The target was an NAD(P)-binding protein from Pleosporales.

Target sequence: MVSFDPTRDIPPLSGKVILVTGGNIGLGKQCILEYARHDPACIYLAARSAGKAQAAINEIKQQLGASSSTPIKFLELELSSLDSVKNATEKLLEQEFRLDILMMNAGIMAAAPGLTENGYEMQFGVNYLGHALLFQLLCPLLEKTSQLPDADVRAIMVTSVGHQLAPKEGIPFDQLKTDCSKFGPFERYGSSKLAQILWVRHGATLHPNITFAAAHPGLVGGTGLGASATGTGGFANLLMAMSPLAATSLEKGARNQLWASVGKDVKSGEWYAPETCLGVMQVGVGSQSGASALAKDDALAKKLWQWAEERLQSYAISS

Starting minibinder sequence: MSLSDFSPRERELLKKAFIIAENFINFVNYHGDYLDSEEDFEKYFDKMEKAFDDFLDKYFENR

Predicted complex (target, then binder):
Amino acid sequence: MVSFDPTRDIPPLSGKVILVTGGNIGLGKQCILEYARHDPACIYLAARSAGKAQAAINEIKQQLGASSSTPIKFLELELSSLDSVKNATEKLLEQEFRLDILMMNAGIMAAAPGLTENGYEMQFGVNYLGHALLFQLLCPLLEKTSQLPDADVRAIMVTSVGHQLAPKEGIPFDQLKTDCSKFGPFERYGSSKLAQILWVRHGATLHPNITFAAAHPGLVGGTGLGASATGTGGFANLLMAMSPLAATSLEKGARNQLWASVGKDVKSGEWYAPETCLGVMQVGVGSQSGASALAKDDALAKKLWQWAEERLQSYAISS
Amino acid sequence: MSLSDFSPRERELLKKAFIIAENFINFVNYHGDYLDSEEDFEKYFDKMEKAFDDFLDKYFENR
């Protein structure tokens, strides 16, 4: 558990290459801004929309002003399409000889059941499976990078205390090629976020030269919901009651995942959460802070990894 | 109001409701890629409110 200031505590990133999924908005965009202040060789903003990505790049460059000339490159990526993940990876491998930080930040929270292009439950497919393939295809580059002088290769899954919403079995393996409509939307979301933690846990055992971490951003928000949530229902009332408790800035919300991506004391395979007490934000709070028993289940983590490898092997890139 | 005033099942419900609301607040504020307009937000909010009501109904049906 540490205090972390991105300006002060992110080390020089000279020569390093960074990929951020969901980098066009929110926490992903904030991460790109903070990395760019430390002069990496290149940052890839992975997102679905070229227009939204270019707008985000322009805004980041305006905030940086003359203090950074870091290239920020758009990488088209639709995580609900495994072919899109493969295509994006192929483009990156054509352009880069190293990848130092893989920030798997993109995510959805969907009320309606649905299927990805590949027939997987939508939240599981976007939040976990698309990212799992992205890593699997980039893994040779990440391992090669880990052999370079001064390398500190990081693979970060942005996940959530929402993993605690997972159904009792955690990951309903037999149902993942359905919309999982027998589960509620919060159980589907919970499974997807649990899968990210389990993936980090097992991945760390397989790749000792890469630091894996699962990072929860904490309650990130402000008073904006109050203006939009004028209903009288129980959900609107709960949201209004919670608004004063939110971490109040996007900058503070990004700190834990930024720390996980560069921090000296990050232990590979761990879940990390922030803890805010009376306005003092600490990062790097370990698995005793909100990680469920299922999130610590080594056998389940291994089973998930193997399950995914079997289903993703057809997307391998020919060398 | 004290958590000791609630049964273990009621405390579980409260914890889950808080987690749901926390994740919704974060998503709307910082991950709303398909929330391109006020109309899109209203549709998304209505669906999420219904999902939350169904979550509560399921809890009380099993009580």

All structures and outcomes described here were predicted computationally, and none was measured in an experiment.

Relative to the starting design, Y to N at binder position 30 made the predicted interaction with the target stronger. On helix 1, Y30 had rested against target G26, V220, G221 and L250. N30 instead touched target G26 and L27 and hydrogen-bonded to the L27 backbone, suggesting that a small amide suited this glycine-rich site better than a ring. Binder F24 also gained contact with target L225, and binder H31 with target A106 and G107. This variant became the running best.

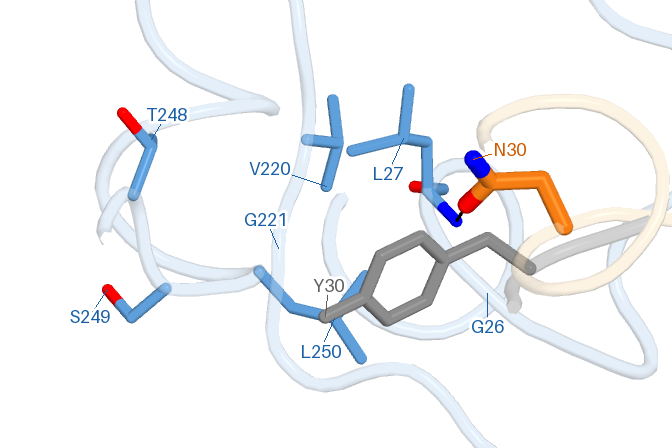
Y to N at position 30, with the old side chain in gray, the new one in orange and target residues including G26, L27, V220 and L250 in blue. Throughout, dashed lines are the polar contacts of just the one model drawn; a bond that most other predictions lack is treated as absent in the text.

The combination of K to R at position 15, K to H at 16, F to Q at 52 and F to L at 55 was a heavy loser for predicted binding and was discarded. Binder K15 had hydrogen-bonded to target Q164, and binder K16 had touched target L165. On helix 2, both phenylalanines had met target F186, with binder F52 also reaching target F235 and L238. The variant could not be placed reliably, so its contacts were unknown. Loss of aromatic packing was a plausible cause, although no substitution was isolated.

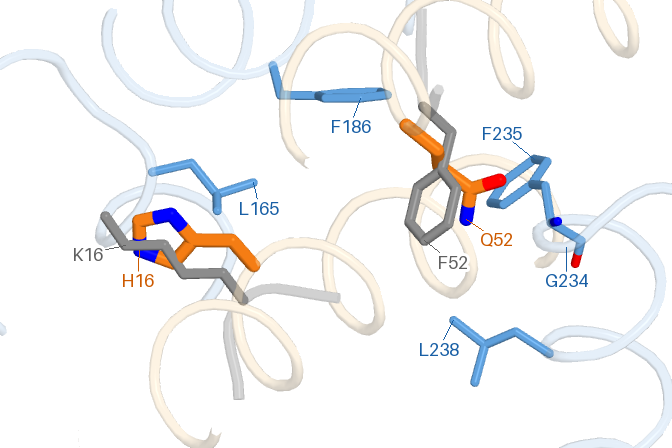
F to Q at position 52 and K to H at 16, overlaid on the earlier design's pose, near target L165, F186, F235 and L238.

For modelled binding, R to Q at position 11 was neutral and was not kept. Neither side chain at this helix 1 position made lasting contact with the target. A hydrogen bond appeared between the backbone of binder D33 and target R48, without evident benefit.

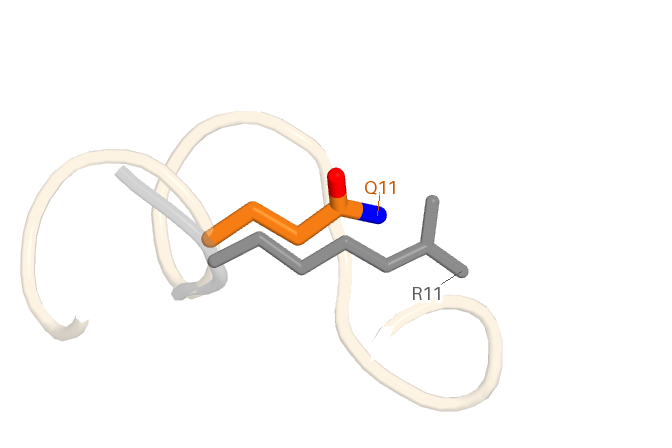
R to Q at position 11, with no target residue near enough to be drawn.

Compared with the running best, the variant with M to Y at position 48 was predicted to bind far worse and was dropped. From helix 2, M48 had nestled among target M109, A111, F186 and F235. Y48 lost A111 but kept the others, so the large, rigid ring may have fitted poorly where flexible methionine could adapt.

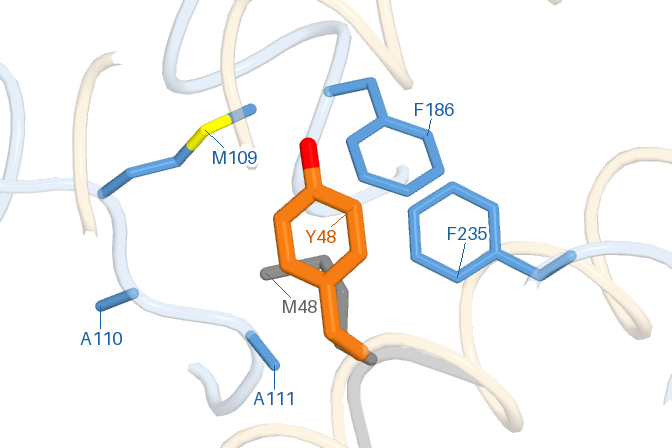
M to Y at position 48 among target M109, A111, F186 and F235.

Together, N to S at position 23 and K to E at 47 strengthened the computed interaction, and both were carried forward. Binder S23 lay against target M109 and Y189, as N23 had, but gave up hydrogen bonds to target S160 and Y189. Binder E22 also lost its bond to the target L219 backbone. On helix 2, K47 had only grazed target A111 and A112, and E47 grazed A111. These contacts did not explain the gain, and neither substitution could be credited alone.

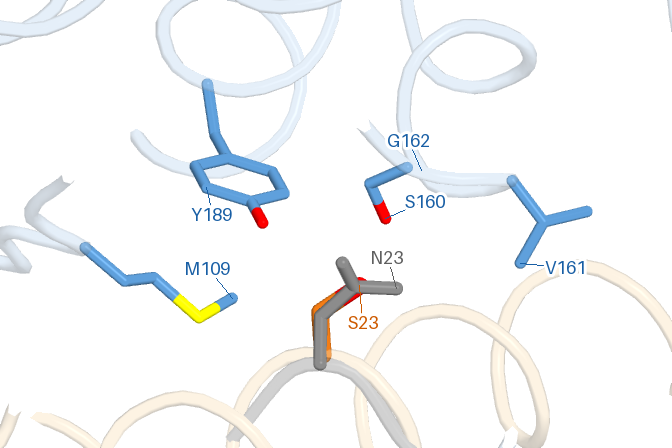
N to S at position 23 beside target M109, S160 and Y189.

The set of I to L at position 20, F to H at 24, N to D at 30 and F to L at 45 lost by a wide margin in predicted binding and was rejected. Binder L20 kept target F186 but exchanged L165 for F235. The more polar binder H24 still faced target F235 and L239, while binder D30 hydrogen-bonded to the target L27 backbone. Binder F45 had covered target F235, A236 and L239, whereas L45 merely brushed target A227, S228 and T230. Nearby, binder F41 lost target S228, and binder Y44 lost its bond to the target M109 backbone. Poorer hydrophobic packing may have outweighed gains elsewhere, including a salt bridge from binder D36 to target R48.

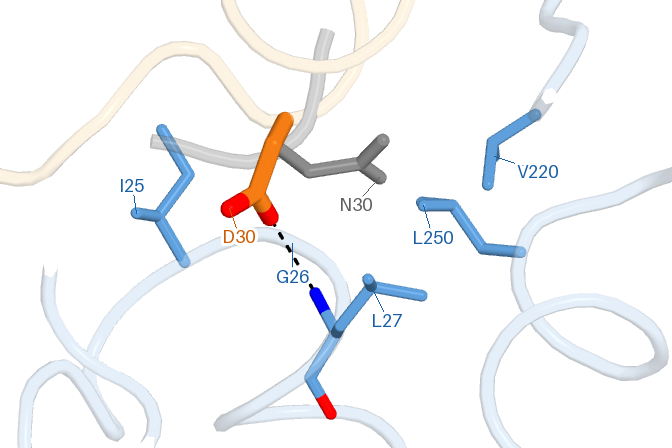
N to D at position 30 near target I25, G26, L27 and V220.

For expected binding, A to M at position 17, F to H at 18, E to A at 22 and I to M at 25 were jointly neutral and were not retained. Along helix 1, M17 made fuller contact with target L238, while binder H18 lost L238 and kept target M242. Binder A22 gave up the hydrogen bond to target H216, and binder M25 lost target L225, which binder F41 now reached. Gains and losses may have cancelled.

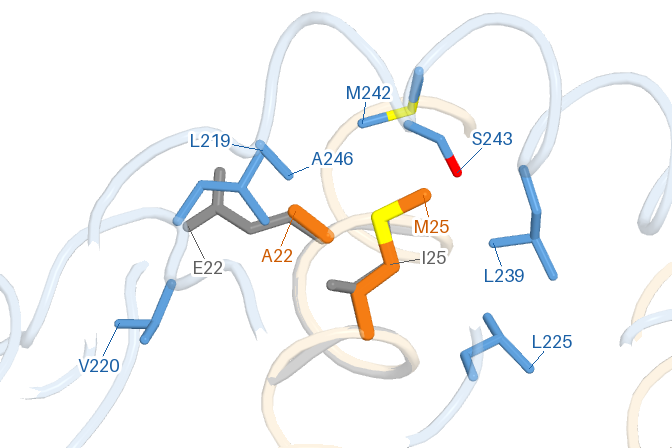
I to M at position 25 and E to A at 22 near target L219, L225, L239 and M242.

With M to H at position 48, the design was predicted to bind about as well as the running best, which stayed unchanged. Binder H48 kept target M109, A111 and F235 and traded F186 for A110. Its ring, smaller than tyrosine's, apparently still fitted the site.

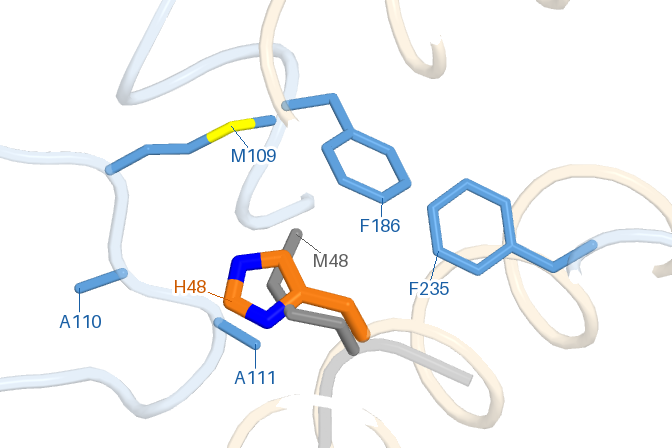
M to H at position 48 among target M109, A110, A111, F186 and F235.

Combining E to Q at position 22, S to M at 23, F to Y at 27 and H to Y at 31 made the modelled interaction neither stronger nor weaker, and none was kept. Binder Q22 hydrogen-bonded to the target L219 backbone instead of target H216, and binder M23 additionally reached target G162 and L165. Binder Y27 preserved contact with target I108 and M109, while binder Y31 shifted from target G107 to L27. Binder D33 gained salt bridges to target R48 and K52, perhaps offset by losses at binder I20, I25 and N29.

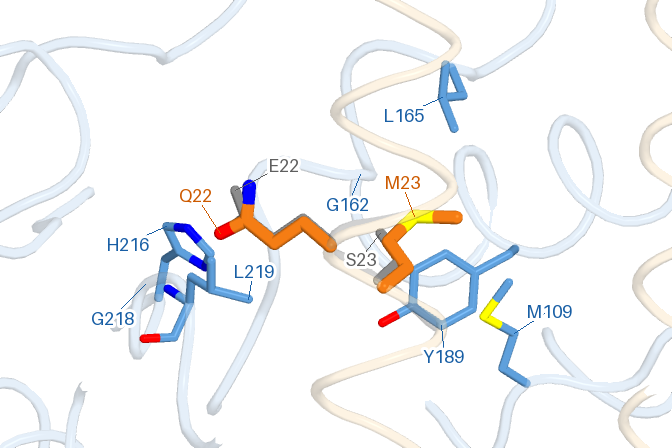
S to M at position 23 and E to Q at 22 near target M109, L165, Y189, H216 and L219.

Pairing Y to L at position 34 with M to H at 48 amounted to a draw for predicted binding, leaving the running best in place. In the binder loop, L34 lay against target R48 as Y34 had, suggesting that the ring was dispensable. Binder H48 lacked methionine's contacts with target F186 and F235, but touched target M109, A110 and A111 and hydrogen-bonded to the A111 backbone, possibly in compensation.

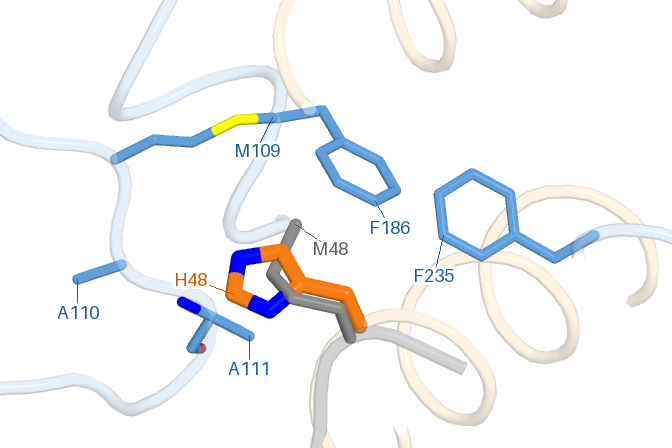
M to H at position 48, shown with target M109, A110, A111, F186 and F235.

For computed binding, the combination of A to I at position 21, N to R at 26, H to L at 31 and Y to W at 34 was detrimental and was set aside. Binder I21 added contact with target F235 and L239, and binder W34 with target I108 and V126. However, binder R26 replaced asparagine's hydrogen bonds to the target G218 and V220 backbone with bonds to target H216 and the P217 backbone. Binder E22 lost its own bond to H216, and binder L31 lost target G107. Extra packing apparently did not make up for the rearranged polar contacts.

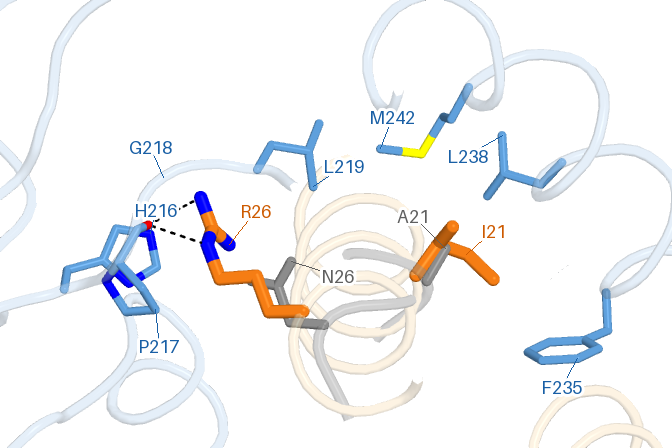
N to R at position 26 and A to I at 21 near target H216, P217, F235, L238 and M242.

The variant with K to R at position 15, N to T at 29, Y to L at 34 and F to Y at 45 was predicted to bind better and became the running best. Binder R15 preserved the hydrogen bond to target Q164, and binder L34 the contact with target R48. Binder T29 kept the bond to the target V220 backbone, lost that to G224, and touched G221 instead of G222. Binder Y45 stayed on target F235 and L239 while exchanging A236 for A229. These modest shifts did not reveal which substitution mattered.

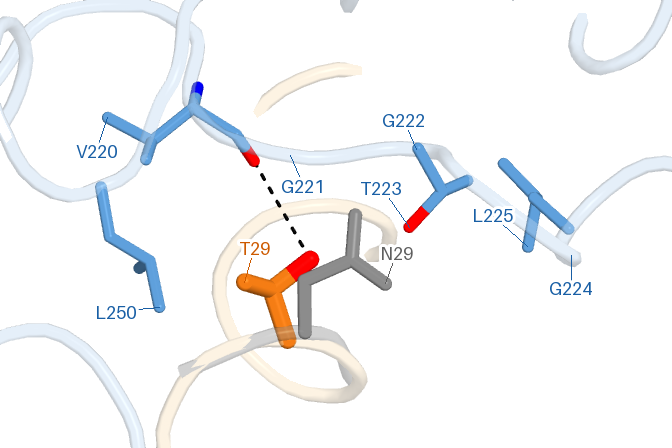
N to T at position 29 beside target V220, G221, G222 and G224.

Relative to the running best, N to M at position 30 weakened the predicted interaction, so asparagine was retained. Binder M30 touched target L27 and V220 but lacked the hydrogen bond to the L27 backbone, consistent with a preference for a small amide here. Binder Y44 also lost packing against target M109, and binder M48 exchanged target F235 for A110.

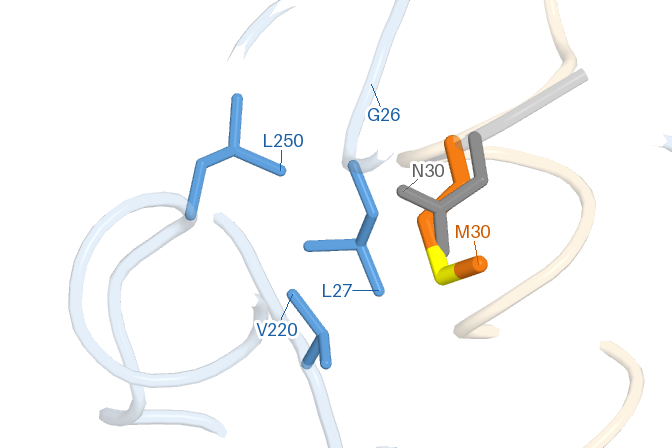
N to M at position 30 near target G26, L27, V220 and L250.

The set of E to V at position 22, S to I at 23, F to W at 24 and F to S at 41 was a major loser for modelled binding and was discarded. Binder V22 kept target L219 but could not hydrogen-bond to H216, and binder S41 lost the contact with target S228. Binder I23 still met target M109 and Y189, while binder W24 added target M109 to F235 and L239. Binder I20, L34 and Y44 lost packing against target L165, R48 and M109, respectively. Lost anchors and crowding around M109 may both have contributed.

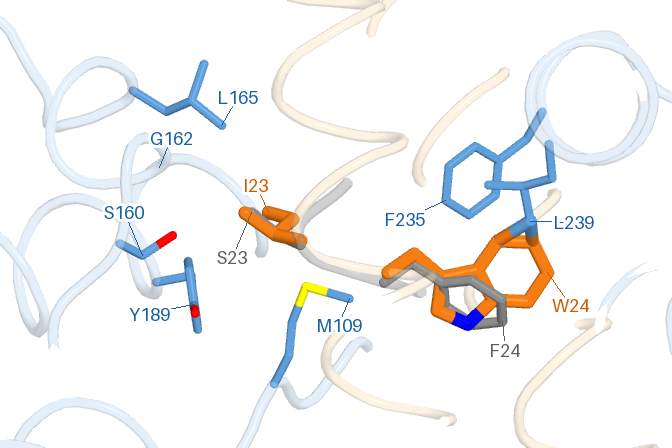
S to I at position 23 and F to W at 24 near target M109, Y189, F235 and L239.

The best design overall carried K to R at position 15, N to S at 23, N to T at 29, Y to N at 30, Y to L at 34, F to Y at 45 and K to E at 47. It was predicted to bind far better than the starting design, with a confidently modelled interface.

Final sequence: MSLSDFSPRERELLRKAFIIAESFINFVTNHGDLLDSEEDFEKYYDEMEKAFDDFLDKYFENR

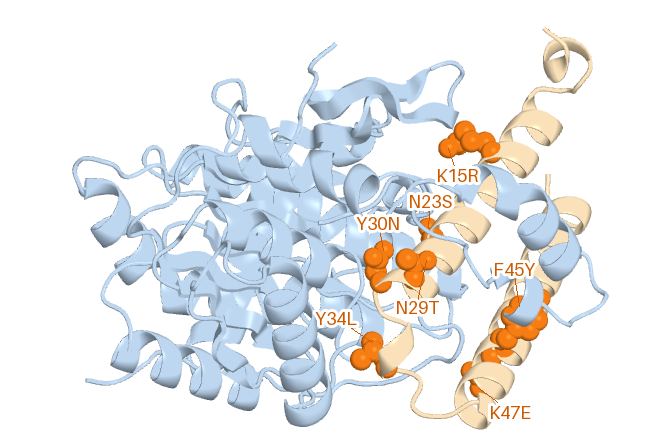
The final complex, with the target in pale blue, the binder in pale orange and side chains that differ from the start as orange spheres.

Overall, the predictions favored a broad hydrophobic face with polar anchors. On binder helix 1, I19 and I20 covered target L165, while binder F18, A21, F24 and I25 lined the patch formed by target F235, L238, L239 and M242. Binder F27 met target I108 and M109. On helix 2, aromatic Y45, F52 and F55 joined M48 around target F186 and F235. Hydrogen bonds ran from binder R15 and E22 to target Q164 and H216, and from binder N26, T29, N30 and Y44 to the target backbone, while the binder's acidic D33 and D36 faced target K52.

The clearest predicted preferences were for asparagine over tyrosine or methionine at binder position 30, and for methionine or histidine over tyrosine at 48. Serine at 23 and threonine at 29 were favored only alongside other substitutions, and glutamate at 22 was replaceable in some combinations. More tentatively, because these changes came in groups, the predictions argued against removing the aromatic rings at binder positions 41, 45, 52 and 55, replacing phenylalanine at 24, or placing a long, charged side chain at 26.